Fitting a minibinder to a DUF4258 domain-containing protein

How can one small protein complement a surface that is both charged and oily? The site on this target, a DUF4258 domain-containing protein from Alphaproteobacteria, combines an arginine-bearing helix, strands with mixed polar and nonpolar side chains, and a tail carrying leucine and phenylalanine. Covering nonpolar groups is generally favorable, but a polar group taken out of water needs a new partner.

The target sequence is: MNLTHHAAARIQQRGIPYAAVDAILAYGCRRRHDGADVYFLDKKARARMAQAMGKKSYSKLERSLNSYLVVADDGAVITAAHRLGRLKF

The starting binder, 70 residues long, is: SRERLRYVRIELSAVRAQIREVYRELARYGASVSQLSPDNRQGLRNLQQDARNLEREIRRLEREIRAAQQ

The two are predicted to dock like this:
Amino acid sequence: MNLTHHAAARIQQRGIPYAAVDAILAYGCRRRHDGADVYFLDKKARARMAQAMGKKSYSKLERSLNSYLVVADDGAVITAAHRLGRLKF
Amino acid sequence: SRERLRYVRIELSAVRAQIREVYRELARYGASVSQLSPDNRQGLRNLQQDARNLEREIRRLEREIRAAQQ
Repeated sequence: MNLTHHAAARIQQRGIPYAAVDAILAYGCRRRHDGADVYFLDKKARARMAQAMGKKSYSKLERSLNSYLVVADDGAVITAAHRLGRLKF
Repeated sequence: SRERLRYVRIELSAVRAQIREVYRELARYGASVSQLSPDNRQGLRNLQQDARNLEREIRRLEREIRAAQQ
């Protein structure tokens, strides 16, 4: 995968495993956003991932899959960040 | 520097979009920030701080680019 210096720093700082970044790129939904693409795993994508790699391997990554990626048009990952997910009260 | 500025602007746009989504969801539930769980309140504060840091970085990069053109 192609990471900018900025993205590598964010991934390290936020404790996001590179395996999670790879998984989000491989299985994630893509949404266009302001000159870039945002990749994230919705419920269906997580189910596909679990089936493809098996429950044991999936469960090791599961808590890291709450992140999103911003990918430039040239394919470089600009940043990764944790999603807030479902709001809780 | 111009490339870095482009990337930082894109990141800021994504952070701002996430913040807007939080407030849109609050409005959908008829709720306020004070009613969020502690984890969600901290997550929102972190997003807001990220936005401020990125805005500061953009101003710094803009100054650098302007100085280099002189």

All structures and binding outcomes here come from computation, and none has been measured.

In the starting model, the binder's first helix lies across the target's strands, the following loop meets the target's tail, and the second helix reaches toward the target's helix. Each round edits the working design, meaning the best design so far, and only predicted improvements are carried forward.

Do Q35R and N40D increase binding, decrease it or leave it unchanged? Predicted binding is about unchanged. Binder loop position 35 still only grazes the target's tail, while aspartate at 40 preserves asparagine's contact with target L87 and a hydrogen bond to the backbone of target K88. Binder V22 and L26 lose touch with that leucine, and neither edit is kept.

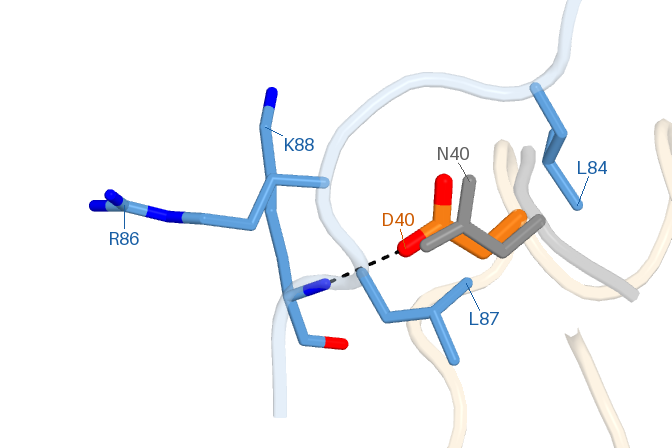
N40D is shown with target L84, R86, L87 and K88, with the old side chain gray, the new one orange and target residues blue. Only one of the repeated predictions is pictured each time, with dashes for its possible hydrogen bonds; the text follows the consensus of the predictions, so the two can differ.

Do S13L and L26Y improve binding? No, they are predicted to make it worse. In the first helix, binder S13 hydrogen bonds to target H33 and D34, and binder L26 rests against target L87 and F89. Leucine cannot make serine's side-chain hydrogen bonds, which may matter, but the variant cannot be placed reliably on the target and neither edit can be singled out.

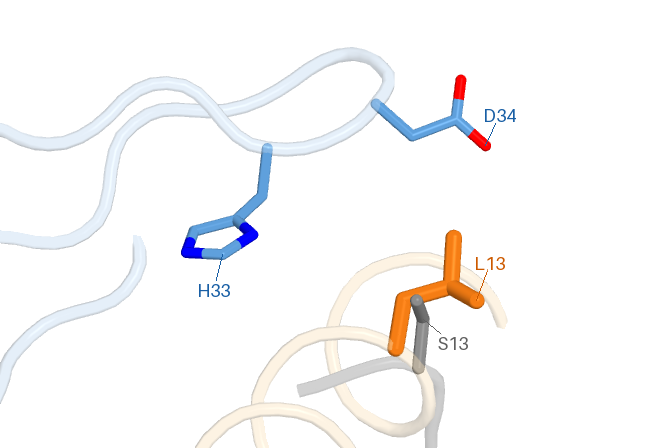
S13L is shown with target H33 and D34.

How should a variant with S13H and Q35I rank against the working design? Below it in predicted binding. Again the complex is too uncertain to reveal new contacts. This round and the previous one both enlarge binder S13, suggesting that a small polar residue suits the space beside target H33 and D34, although each has a second edit that could be responsible.

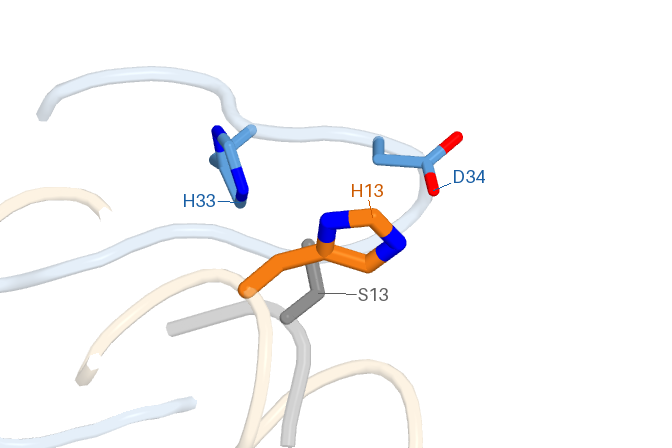
S13H is shown with target H33 and D34.

Is binding stronger, weaker or unchanged with V22L and L26R? It is predicted to stay much the same. Binder position 22 keeps target L84 but loses L87, and arginine at 26 finds no lasting partner. New contacts, including binder A17 with target F89 and binder E21 with target K88, may compensate.

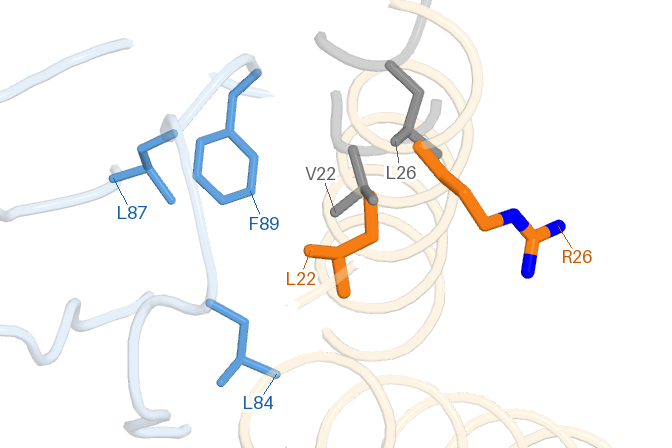
V22L and L26R are shown with target L84, L87 and F89.

Does G43W improve binding? No, the prediction is roughly neutral. Glycine in the binder's second helix hardly reaches target L84, whereas tryptophan lies against target H82, R83 and L84 and hydrogen bonds to the H82 backbone. Meanwhile binder V22 and N40 lose contact with target L87, so the ring may simply trade one interaction for another.

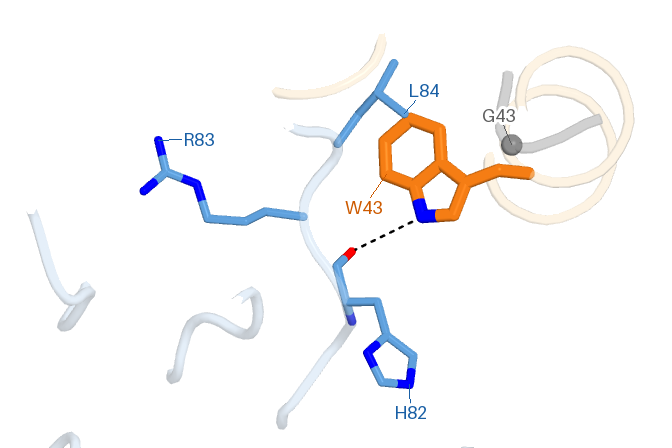
G43W is shown with target H82, R83 and L84.

Where does a variant with Y7F and N40S rank? Above the working design in predicted binding, so both edits are kept. Phenylalanine in the first helix retains tyrosine's contacts with target T4 and I78 and adds H6. Serine at the start of the second helix preserves the hydrogen bond to the target's K88 backbone. A ring without a hydroxyl may sit better in this partly nonpolar patch, but either edit could supply the gain.

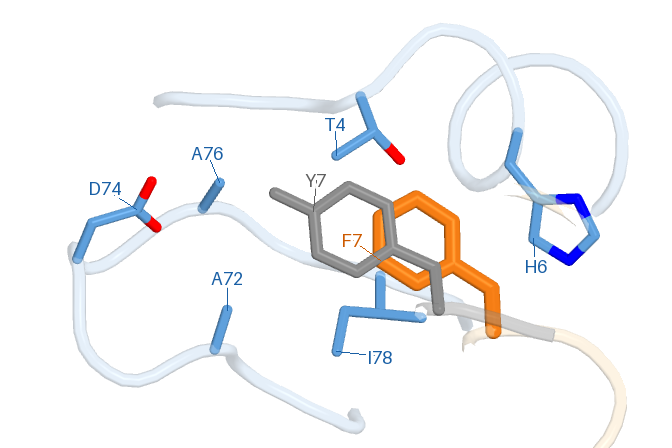
Y7F is shown with target residues including T4, H6 and I78.

Does Q35I alone raise binding, lower it or leave it unchanged? It lowers predicted binding. Isoleucine settles against target F89, which glutamine only brushes, but binder L26 and A31 lose their hold on that ring. The new contact may displace more useful ones, and the edit is dropped.

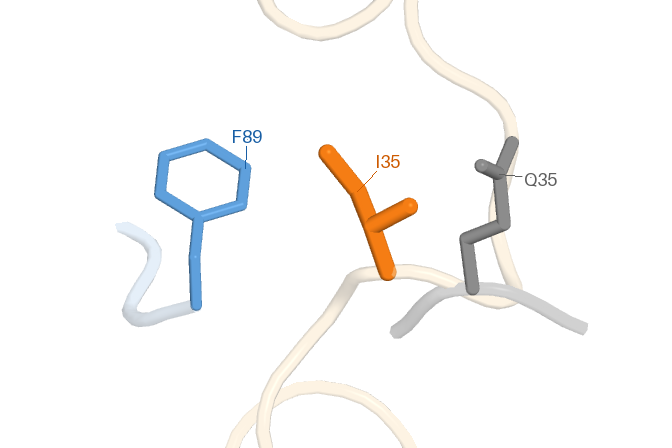
Q35I is shown with target F89.

Does I10L improve binding? No, it is computed to be about neutral. Isoleucine in the first helix skims target D34, A36, V70 and I78, while leucine makes firmer contact with target G35 and A36. Reshaping this nonpolar side chain apparently offers little here, so isoleucine stays.

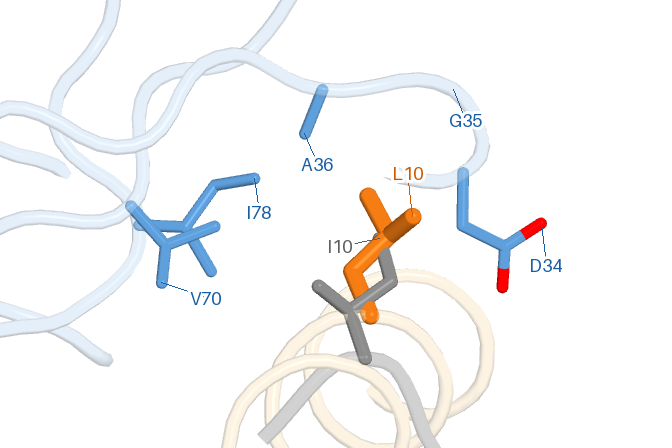
I10L is shown with target D34, G35, A36, V70 and I78.

How should A14V rank against the working design? Above it in predicted binding, and it is carried forward. Alanine in the first helix touches target Y68, and valine reaches both Y68 and H33. Its extra methyl groups plausibly fill space beside these rings, outweighing the loss of a hydrogen bond from binder Q18 to the target's L84 backbone.

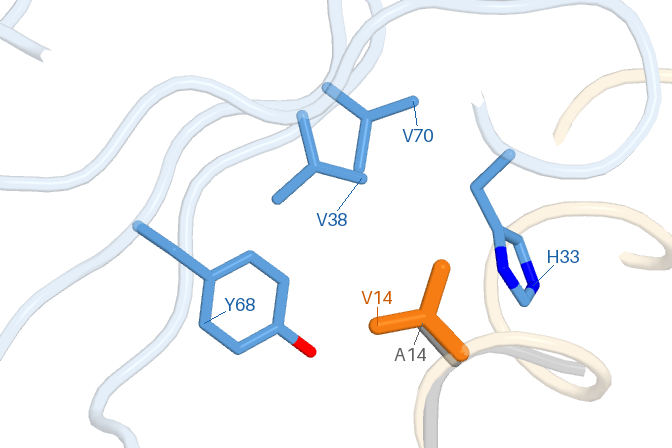
A14V is shown with target H33, V38, Y68 and V70.

Is binding increased, decreased or unchanged by L54Y? Predicted binding increases, and the edit joins the working design. Leucine in the second helix scarcely meets target R10, but tyrosine hydrogen bonds to target R14. A longer side chain with a polar tip seems better matched to these arginines than a purely oily one.

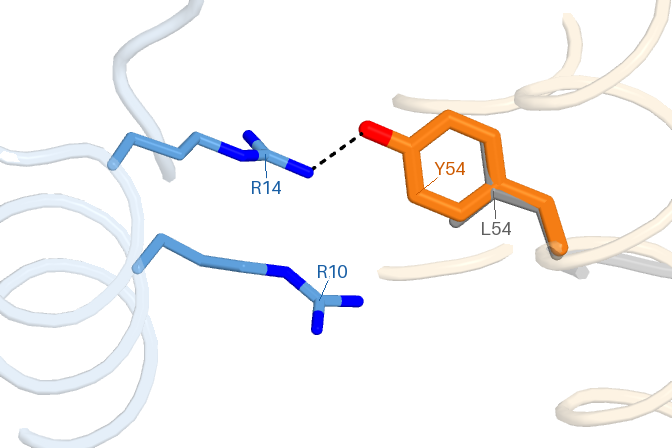
L54Y is shown with target R10 and R14.

Do A17S and Y54L improve binding? No, modelled binding gets worse. Serine at binder position 17, like alanine, stays at the fringe of target H33, while restoring leucine at 54 removes the hydrogen bond to target R14. Because the previous round isolates position 54, that reversal is the likelier cause.

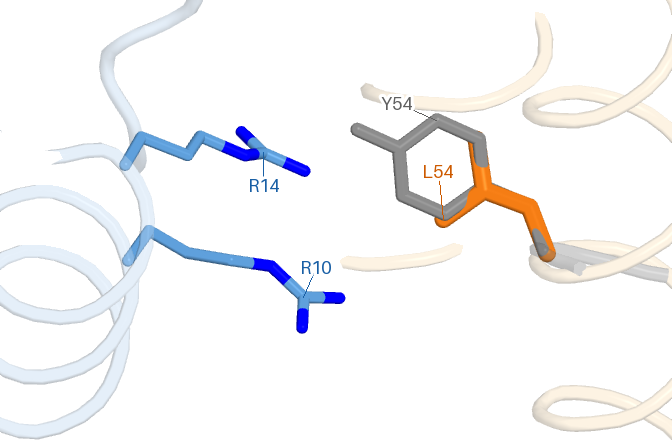
Y54L is shown with target R10 and R14.

Where do Y29Q and E57D together place the binder? Level with the working design in predicted binding. Glutamine at the end of the first helix still meets target F89. The shorter aspartate in the second helix gives up a salt bridge to target R10, and binder E11 loses its bridge to target R14. The contacts do not explain why these losses cost so little.

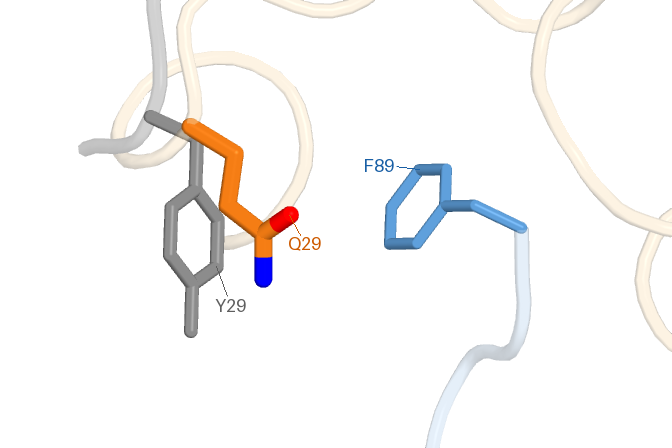
Y29Q is shown with target F89.

Does L26I strengthen binding, weaken it or leave it alone? The prediction is essentially unchanged. Either isomer leans on target F89, although binder S37 loses its contact with that ring. This first-helix position seems indifferent to where the side chain branches, and leucine remains.

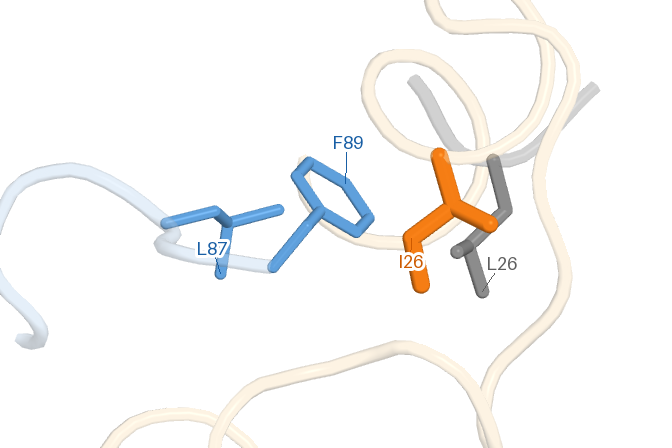
L26I is shown with target L87 and F89.

Do Y29L and G43N improve binding? No, the pair is predicted to be roughly neutral. Leucine takes over tyrosine's contact with target F89, and asparagine fits more closely against target L84 than glycine does. Binder Q18 regains its hydrogen bond to the target's L84 backbone, but binder S40 slips away from target L87, so the changes may cancel.

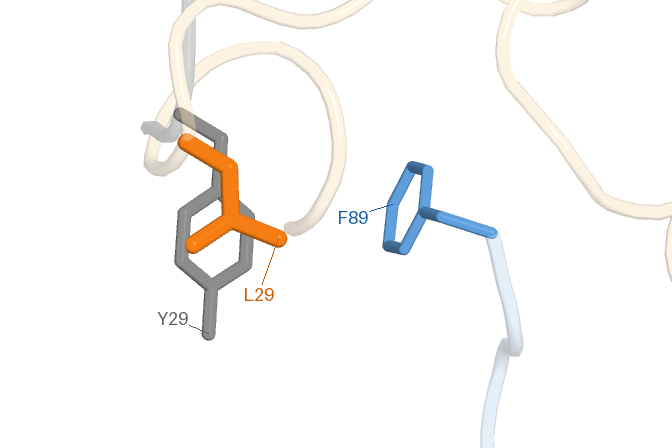
Y29L is shown with target F89.

How should E11K rank against the working design? Far below it in predicted binding. Glutamate in the first helix hydrogen bonds to target H6 and T79 and forms salt bridges with target R10 and R14. Lysine touches target I78 and T79 but loses that polar network and brings a positive charge near R14. The hydrogen bond from binder Y54 disappears too. Repulsion and lost partners probably combine to produce the large drop.

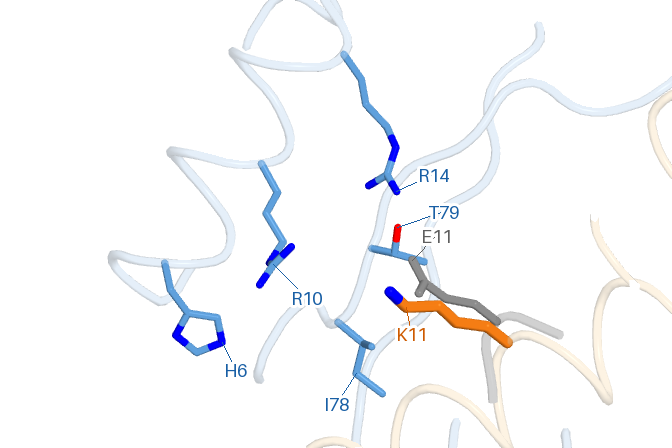
E11K is shown with target H6, R10, R14, I78 and T79.

Is binding higher, lower or unchanged with S32T? It is computed to be about unchanged. Neither serine nor threonine at this binder loop position makes lasting contact with the target, so the added methyl group presumably has nothing to act on.

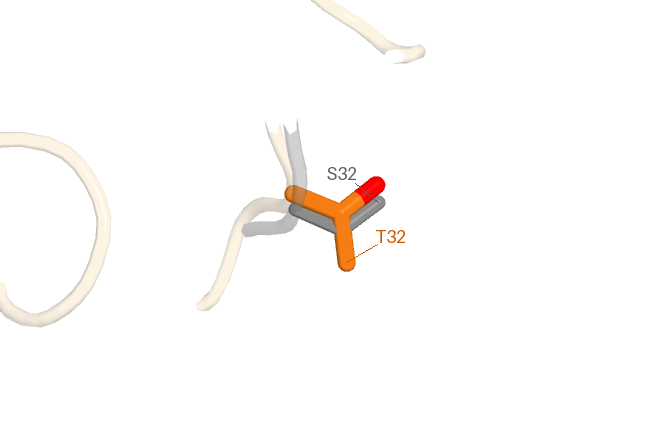
S32T is shown with no target residue near enough to draw.

Do A17Y and S40W improve binding? No, they make predicted binding far worse. Tyrosine presses against target H33, which alanine only grazes. Tryptophan spreads over target L84, R86, L87 and K88, replacing serine's hydrogen bond to the K88 backbone with one to the R86 backbone. Elsewhere, binder E11, V22 and L26 lose their respective contacts with target R14, L87 and F89. The added bulk may shift the whole binder, though neither edit is tested alone.

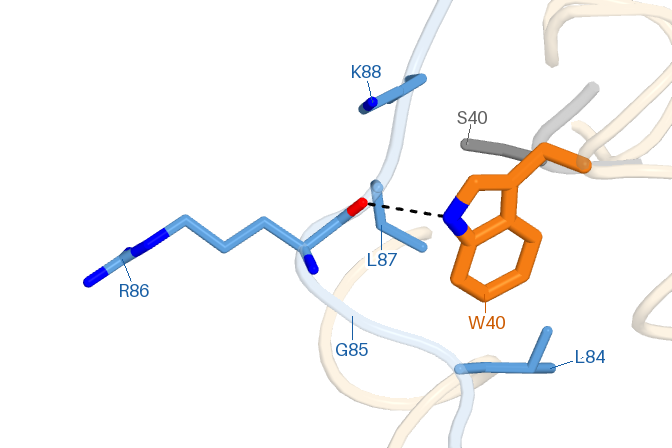
S40W is shown with target L84, G85, R86, L87 and K88.

Where does a variant with I10L and D50E rank? Above the working design in predicted binding, and both edits are kept. Leucine now nestles against target V70, which isoleucine only skims. In the second helix, glutamate forms a salt bridge with target R14 where the shorter aspartate has no stable partner. Since I10L alone is neutral in an earlier design, the longer acid is the likelier contributor, though the two may cooperate.

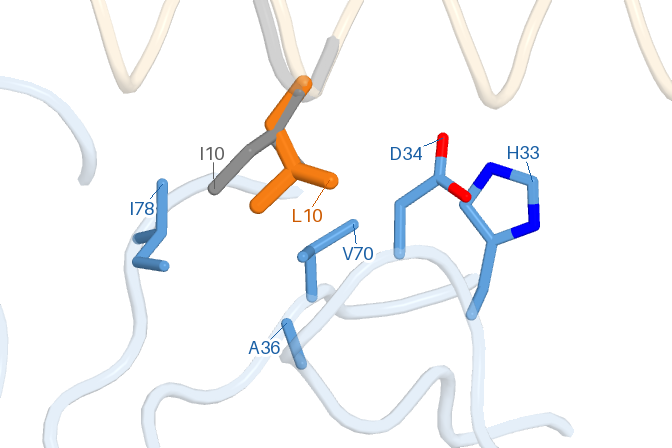
I10L is shown with target H33, D34, A36, V70 and I78.

This variant is the best overall, carrying Y7F, I10L, A14V, N40S, D50E and L54Y. Its interface is modelled with confidence, and its predicted binding is far better than that of the starting design.

Its sequence is: SRERLRFVRLELSVVRAQIREVYRELARYGASVSQLSPDSRQGLRNLQQEARNYEREIRRLEREIRAAQQ

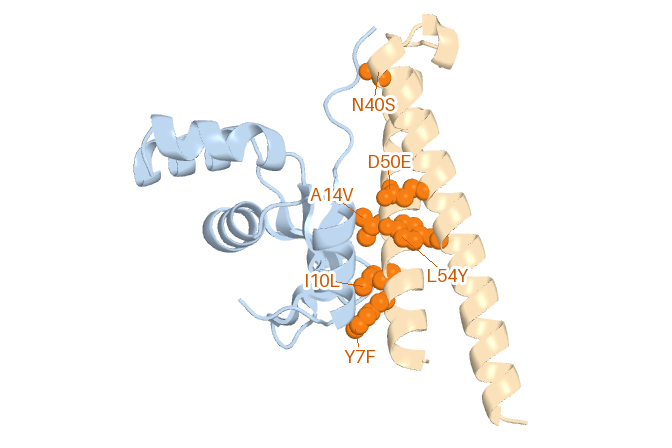
The final complex is shown with the target pale blue, the binder pale orange and the side chains that differ from the start as orange spheres.

What, then, does this target want from a binder? Around target R10 and R14, the predictions favor acids and hydrogen-bonding groups with enough reach. Binder E11 is central, also engaging target H6 and T79, and is supported by Y54 and probably E50. Against the target's strands, they favor nonpolar side chains, most clearly valine at binder position 14, accompanied by F7 and L10. A small polar residue at binder position 13 appears to suit target H33 and D34.

Along the target's tail, the favored design surrounds L87 and F89 with binder V22, L26, Y29, A31 and L36, while binder S37 and S40 hydrogen bond to the target's K88 backbone. Binder positions 26, 29 and 43 accept some quite different side chains without a predicted gain. The predictions argue against a positive charge at binder position 11, isoleucine at 35, large rings at 17 and 40 together and, less certainly, a bulky residue at 13. They favor new contacts that leave the polar network and the fit around the tail largely intact.